Scientist: The target is a ClpS core domain-containing protein from Bacteroidota: MKPLEHLFESEEELLVEELVDQEEHDLVVFNDDVNTFDHVSKVLIKVCKHSQEQAEQCTMIIHYKGKCSVKKGSVSKLKPMCESILDAGIQASIL

The starting binder is a nanobody: QVQLQESGGGLVQPGGSLRLSCAASGTIVNKFAMGWYRQAPGKERELVASILSSGATFYAESVEGRFTISRDNVKNTLYLQMNSLKPEDTAMYYCRDFRSESWGQGTQVTVSS

The two are predicted to dock like this:
Amino acid sequence: MKPLEHLFESEEELLVEELVDQEEHDLVVFNDDVNTFDHVSKVLIKVCKHSQEQAEQCTMIIHYKGKCSVKKGSVSKLKPMCESILDAGIQASIL
Amino acid sequence: QVQLQESGGGLVQPGGSLRLSCAASGTIVNKFAMGWYRQAPGKERELVASILSSGATFYAESVEGRFTISRDNVKNTLYLQMNSLKPEDTAMYYCRDFRSESWGQGTQVTVSS
Repeated sequence: MKPLEHLFESEEELLVEELVDQEEHDLVVFNDDVNTFDHVSKVLIKVCKHSQEQAEQCTMIIHYKGKCSVKKGSVSKLKPMCESILDAGIQASIL
Repeated sequence: QVQLQESGGGLVQPGGSLRLSCAASGTIVNKFAMGWYRQAPGKERELVASILSSGATFYAESVEGRFTISRDNVKNTLYLQMNSLKPEDTAMYYCRDFRSESWGQGTQVTVSS
């Protein structure tokens, strides 16, 4: 017989994780003085599937406003994108 | 390769206007993001105006409302209309295709009473 403590222990943690993952989150890219416009724009096209126009606009917003939300979605969707952007040397977070 | 030639600079009084031109070859001025930078003596280059492939424009706060970036596809030329010029606008001005890593000679703008 399986211990009942296994069921009760995980239930509140599972509910919190499901609620957080179900909320729409923002993948945000931040400005720095290291990355070129061309590099940032190309990464947004490749990783976030931006059109050229979207990537150019987001890249300018990052430059002038310090940050831009480049994709919205669940944490599970955004996490691999965020990791790819960080691997390209660009500062990013899921908020 | 992309080649850009700036022109139209000169000496102007405060409150005056100038239009800078950037003749382009090896690129098409309406296909890619382009912009104007300036560099005053002893300062770093700063981006003052941009035009994206969509036609959307962005301006540095210090020039917003006074400068207008535009392009002419027939002449393949980028422009910067500079109105209400101030002494602080004195600088060497450069146009750029944002894919390019090189800088041209620029055109000097001097605003002096």

Where do they meet?

Colleague: On a mostly helical face of the target. Numbering runs sequentially along each chain, without an antibody scheme. The binder's framework L47, CDR2 residues S50, L52 and F58, and CDR3 residue F98 surround target M60, part of a hydrophobic patch with F37, I61 and Y64. The binder also touches the target's acidic D38, E53 and E56. All structures and effects on binding here are computed predictions, not measurements.

Scientist: With the starting design as the reference, how does S50I/Y59M look for binding?

Colleague: Poor; predicted binding deteriorates. In the reference's CDR2, S50 lies against target M60, and binder Y59 grazes target Y64. The variant has no reliable placement. Isoleucine may crowd the methionine, but either replacement could be responsible.

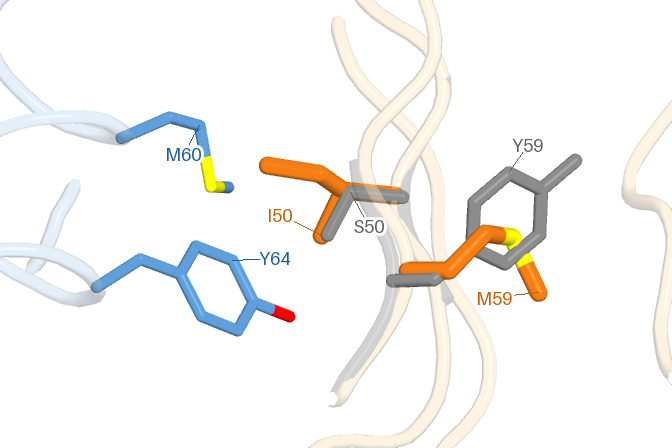
S50I/Y59M overlaid on the reference pose near target M60 and Y64, with old side chains gray, new ones orange and target residues blue. These views use one predicted model apiece and draw its polar contacts as dashes; the text follows the consensus of the predictions, so the two can differ.

Scientist: Is the S50R/Y59P variant a stronger or weaker binder than the reference?

Colleague: Weaker in the prediction, and its position is uncertain. Arginine would bring a long, charged side chain to target M60, where a small serine sat, while proline could distort the strand at the end of CDR2.

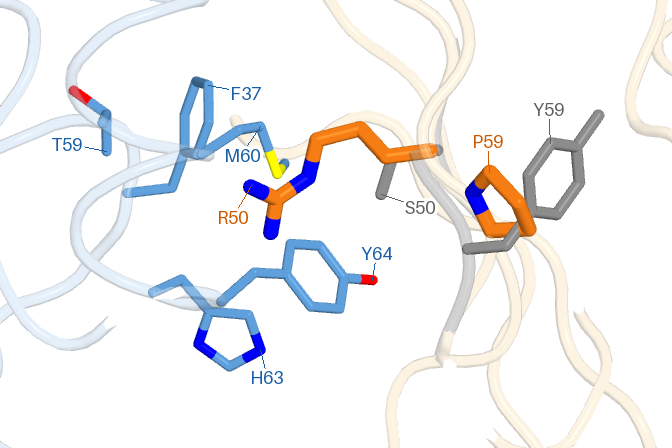
S50R/Y59P overlaid on the reference pose near target F37, M60, H63 and Y64.

Scientist: Does F58I/F98L tend to improve or spoil binding?

Colleague: It is predicted to spoil it. Binder F58 covers target M60, I61 and Y64, while binder F98 meets target F37 and M60. With both rings replaced, no dependable arrangement emerges. Lost hydrophobic coverage is plausible, though I cannot say which position matters.

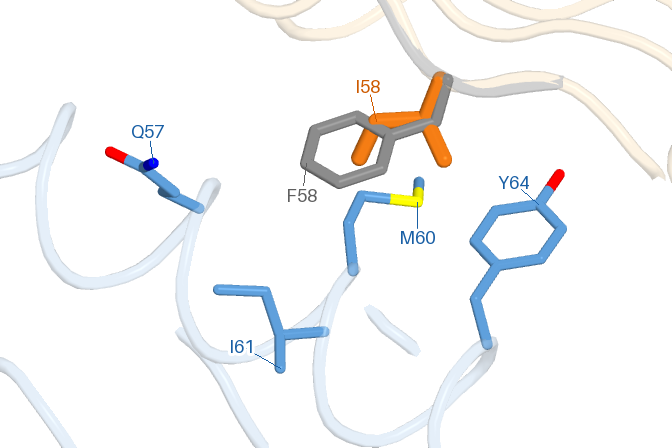
F58I overlaid on the reference pose near target Q57, M60, I61 and Y64.

Scientist: What does L52K/S53N do to binding?

Colleague: It weakens modelled binding and leaves the docking unclear. In CDR2, L52 rests against target E56, Q57 and M60, and binder S53 hydrogen-bonds to target E56 through its backbone and side chain. Lysine might seem suited to that glutamate, but it would also put charge beside the methionine. Asparagine may not reproduce serine's bonding geometry.

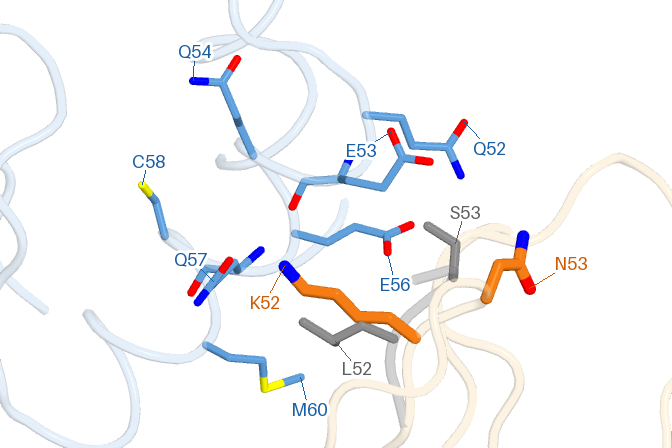
L52K/S53N overlaid on the reference pose near target E53, E56, Q57 and M60.

Scientist: How does S53T/F98I/R99G affect recognition of the target?

Colleague: Predicted recognition suffers, with no trustworthy pose. Threonine adds a methyl beside the bonds to target E56, isoleucine removes the ring against target F37 and M60, and glycine deletes the side chain touching target D38. Any of these could contribute.

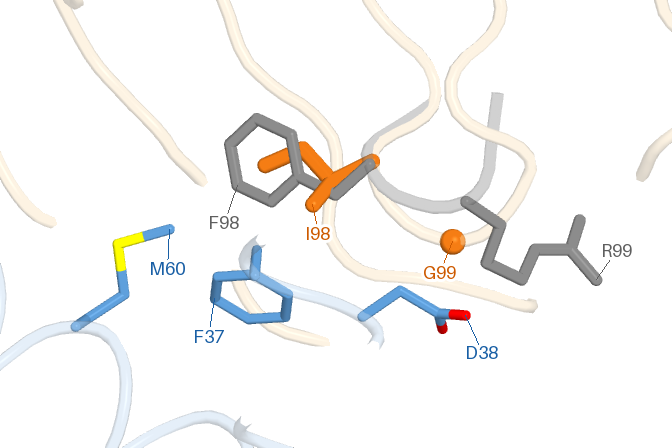
F98I and R99G overlaid on the reference pose near target F37, D38 and M60.

Scientist: How does A33P/R99H look?

Colleague: Promising: predicted binding improves, and this becomes the reference. In CDR1, P33 keeps alanine's contacts with target F37 and E56, perhaps while stiffening the loop. In CDR3, H99 hydrogen-bonds to target D38, which arginine only rested against. Elsewhere, binder A49 and S50 gain hydrogen bonds to target Y64, while the backbone of binder K31 loses its bond to target Q52. The gain belongs to the pair of replacements.

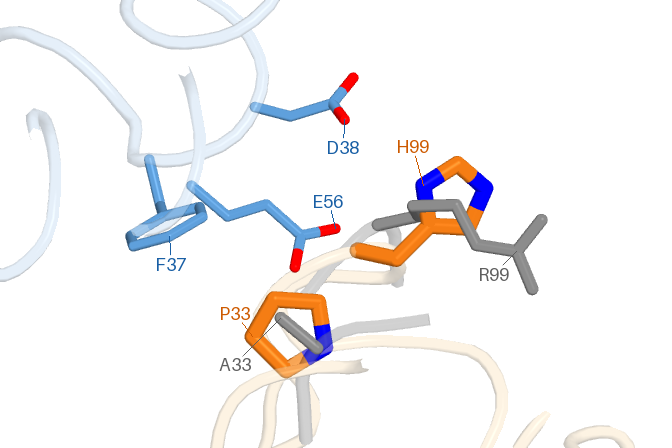
A33P/R99H with target F37, D38 and E56.

Scientist: Is L52P/S54Q stronger or weaker than that reference?

Colleague: Much weaker, as computed, with no settled binding mode. Proline removes leucine's reach toward target E56, Q57 and M60 and may bend CDR2. Glutamine could be too long for the place binder S54 occupies beside target E53.

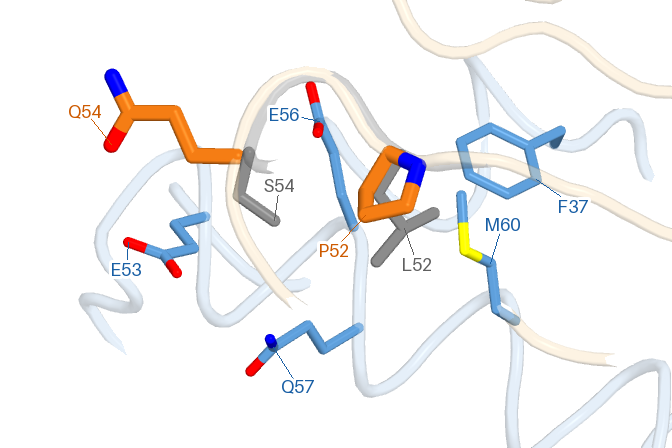
L52P/S54Q with target F37, E53, E56, Q57 and M60.

Scientist: Does P33S/F58V improve or spoil binding?

Colleague: It is expected to spoil it badly, and the new contacts cannot be assigned. Serine gives up proline's rigid, nonpolar ring beside target F37. Valine may be too short to cover target M60 and Y64 as binder F58 does.

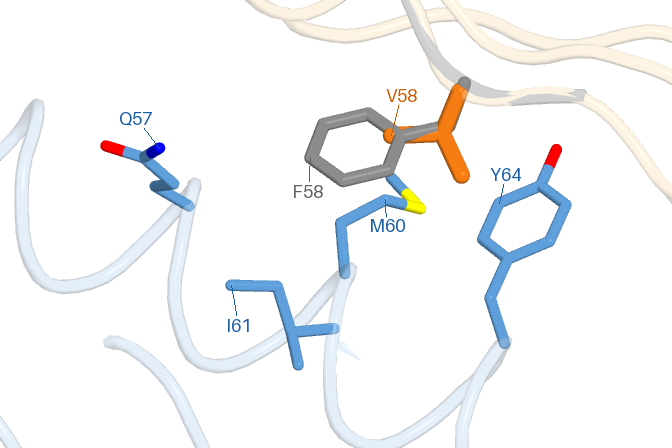
F58V overlaid on the reference pose near target Q57, M60, I61 and Y64.

Scientist: What does F58L do on its own?

Colleague: It greatly strengthens predicted binding and is carried forward. Binder L58 loses the contact with target I61 but still meets target M60 and Y64, retaining a backbone hydrogen bond to the tyrosine. Binder S54 now bonds to target E53, binder E101 bonds to the backbone of target F37, and binder A60 touches target Y64, although binder A49 loses its bond there. I infer that a smaller, more flexible hydrophobic side chain lets the whole face seat better.

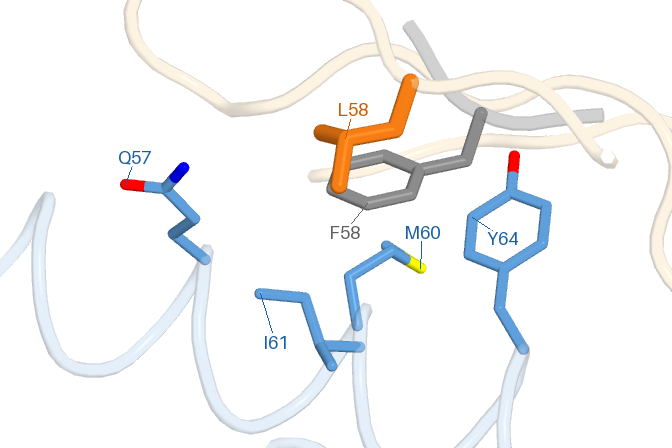
F58L with target Q57, M60, I61 and Y64.

Scientist: What is the effect of N30S/A56S/Y59R on recognition?

Colleague: Modelled recognition improves, so all three join the reference. In CDR2, S56 offers target E53 a hydrogen bond, where alanine made no lasting contact. Binder position 30, in CDR1, has no stable contact before or after, and position 59 still only brushes target Y64. The new hydroxyl is a plausible cause, but no variant isolates it.

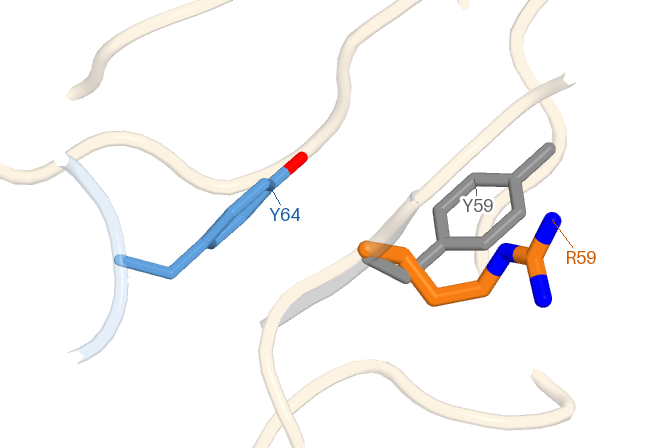
Y59R with target Y64.

Scientist: How does S50T/S53I look for binding?

Colleague: Very poor; predicted binding deteriorates sharply, without a clear pose. Binder S50 nestles against target M60 and Y64 and hydrogen-bonds to the tyrosine, so even an added methyl may not fit. Isoleucine at binder position 53 removes the hydroxyl that bonds to target E56.

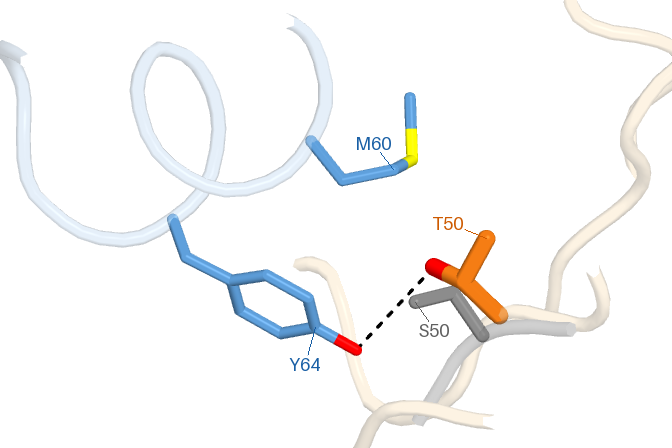
S50T with target M60 and Y64.

Scientist: Is P33I/L52K stronger or weaker than the reference?

Colleague: Far weaker by prediction, and it cannot be placed reliably. Isoleucine changes the shape facing target F37 and E56 and releases proline's constraint on the backbone. Lysine again puts a charge where binder L52 meets target M60.

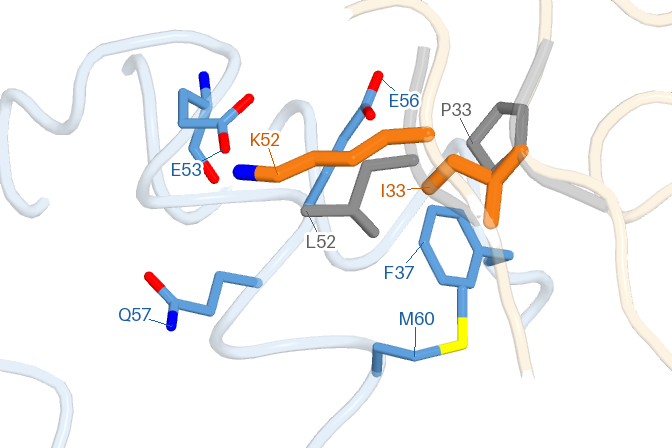
P33I/L52K overlaid on the reference pose near target F37, E56, Q57 and M60.

Scientist: Does L52F/E101I tend to help or harm binding?

Colleague: It is predicted to harm it severely, leaving the interface undefined. Phenylalanine is hydrophobic but may be too bulky for leucine's place against target E56, Q57 and M60. In CDR3, E101 touches target T36 and hydrogen-bonds to the backbone of target F37, a bond isoleucine's side chain cannot make.

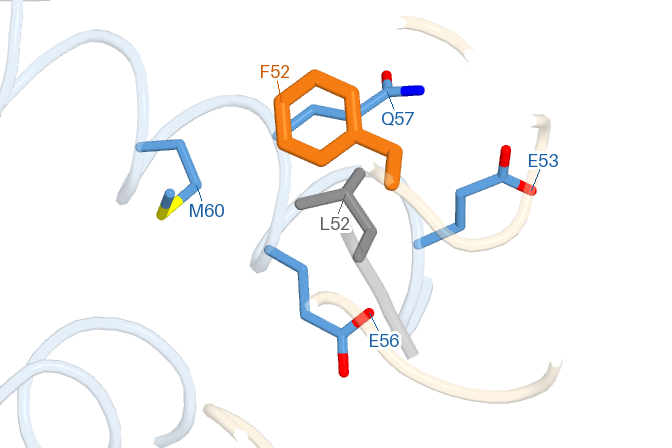
L52F with target E53, E56, Q57 and M60.

Scientist: What does S56K/H99W do to binding?

Colleague: It weakens computed binding. Binder K56 hydrogen-bonds to target Q57, whereas serine bonded to target E53. Binder W99 loses histidine's bond to target D38 and finds no steady partner. Giving up these bonds to acidic residues probably costs more than the new contact returns.

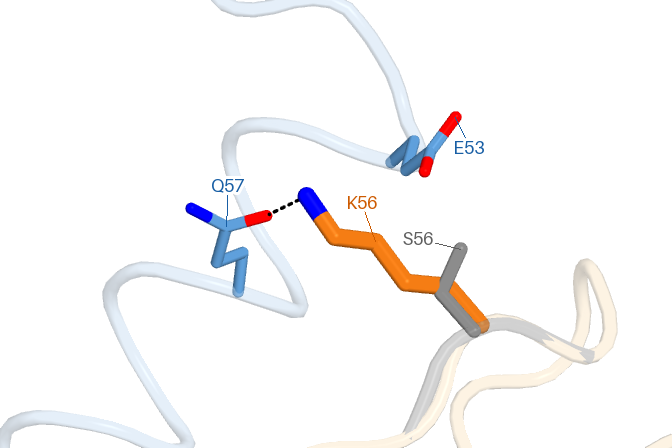
S56K with target E53 and Q57.

Scientist: How well is the target recognised with L52D/R59F?

Colleague: Predicted recognition suffers greatly, and no convincing complex emerges. Aspartate would trade leucine's nonpolar contact with target M60 for a negative charge near target E53 and E56. That seems the likelier problem, since binder R59 only skims target Y64, but the effects are not separated.

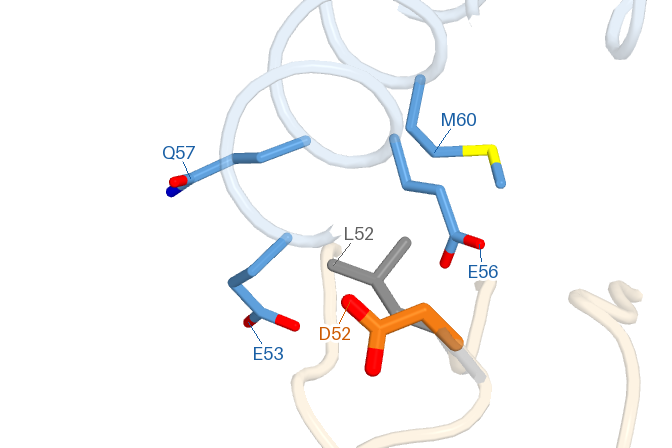
L52D overlaid on the reference pose near target E53, E56, Q57 and M60.

Scientist: How does P33Y/S53A/L58F look?

Colleague: Very poor; expected binding drops steeply, and the placement is uncertain. Tyrosine may crowd target F37 and E56, and alanine lacks serine's hydroxyl for that glutamate. Restoring binder F58 also undoes a replacement that helped on its own.

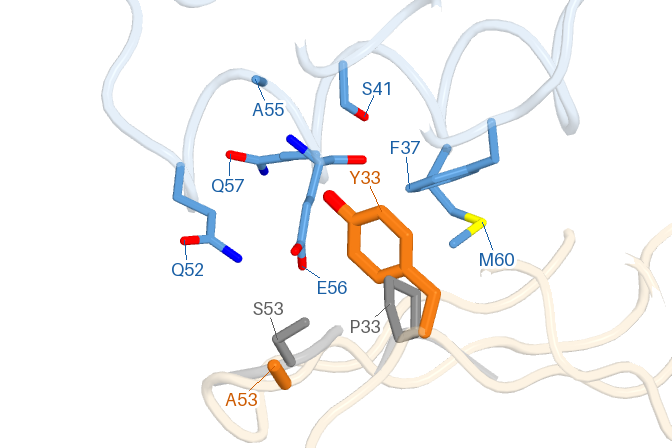
P33Y and S53A overlaid on the reference pose near target F37, Q52, E56 and M60.

Scientist: Is R59Q/F98K a stronger or weaker binder than the reference?

Colleague: Much weaker, as modelled, with its contacts unresolved. Binder F98 lies against target F37, M60 and H63, where a charged, flexible lysine probably substitutes poorly for an aromatic ring. Binder R59 has only a glancing contact with target Y64, though its replacement could contribute.

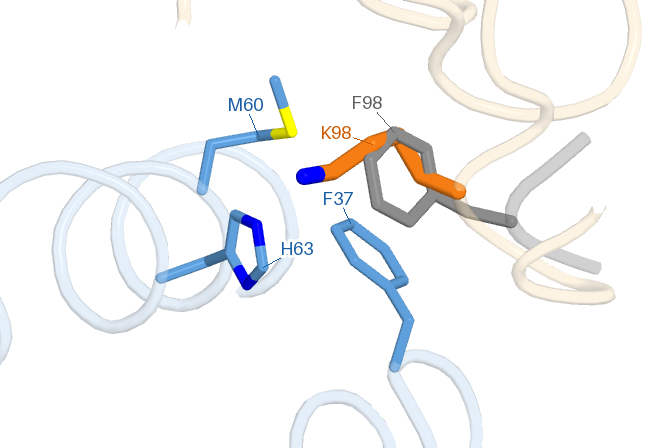
F98K with target F37, M60 and H63.

Scientist: Which design comes out best overall?

Colleague: The one carrying N30S/A33P/A56S/F58L/Y59R/R99H. It is predicted to bind far better than the start, with a confidently modelled interface. Its sequence is: QVQLQESGGGLVQPGGSLRLSCAASGTIVSKFPMGWYRQAPGKERELVASILSSGSTLRAESVEGRFTISRDNVKNTLYLQMNSLKPEDTAMYYCRDFHSESWGQGTQVTVSS

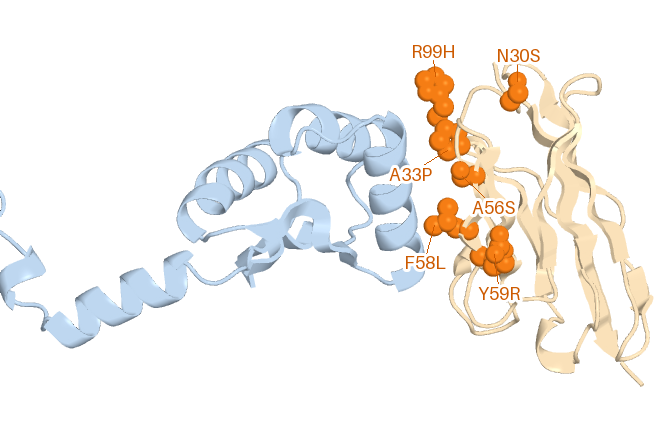
The whole final complex, with the target pale blue, the binder pale orange and side chains that differ from the start as orange spheres.

Scientist: What does this target want from a binder?

Colleague: The predictions favor closely fitted hydrophobic side chains around target F37, M60 and Y64, supplied by binder P33, L47, L52, L58 and F98. Leucine over phenylalanine at position 58 is the clearest preference, because it is the only replacement made alone.

Around that core, they favor hydrogen bonds: binder S50 to target Y64, binder S53 to target E56, binder S54 and S56 to target E53, binder H99 to target D38, and binder E101 to the backbone of target F37.

They disfavor variants that enlarge those binder serines, put charge at 52 or 98, remove the ring at 98, or introduce large aromatics at 33, 52 or 99. Those cautions come from combined replacements, so each remains an inference.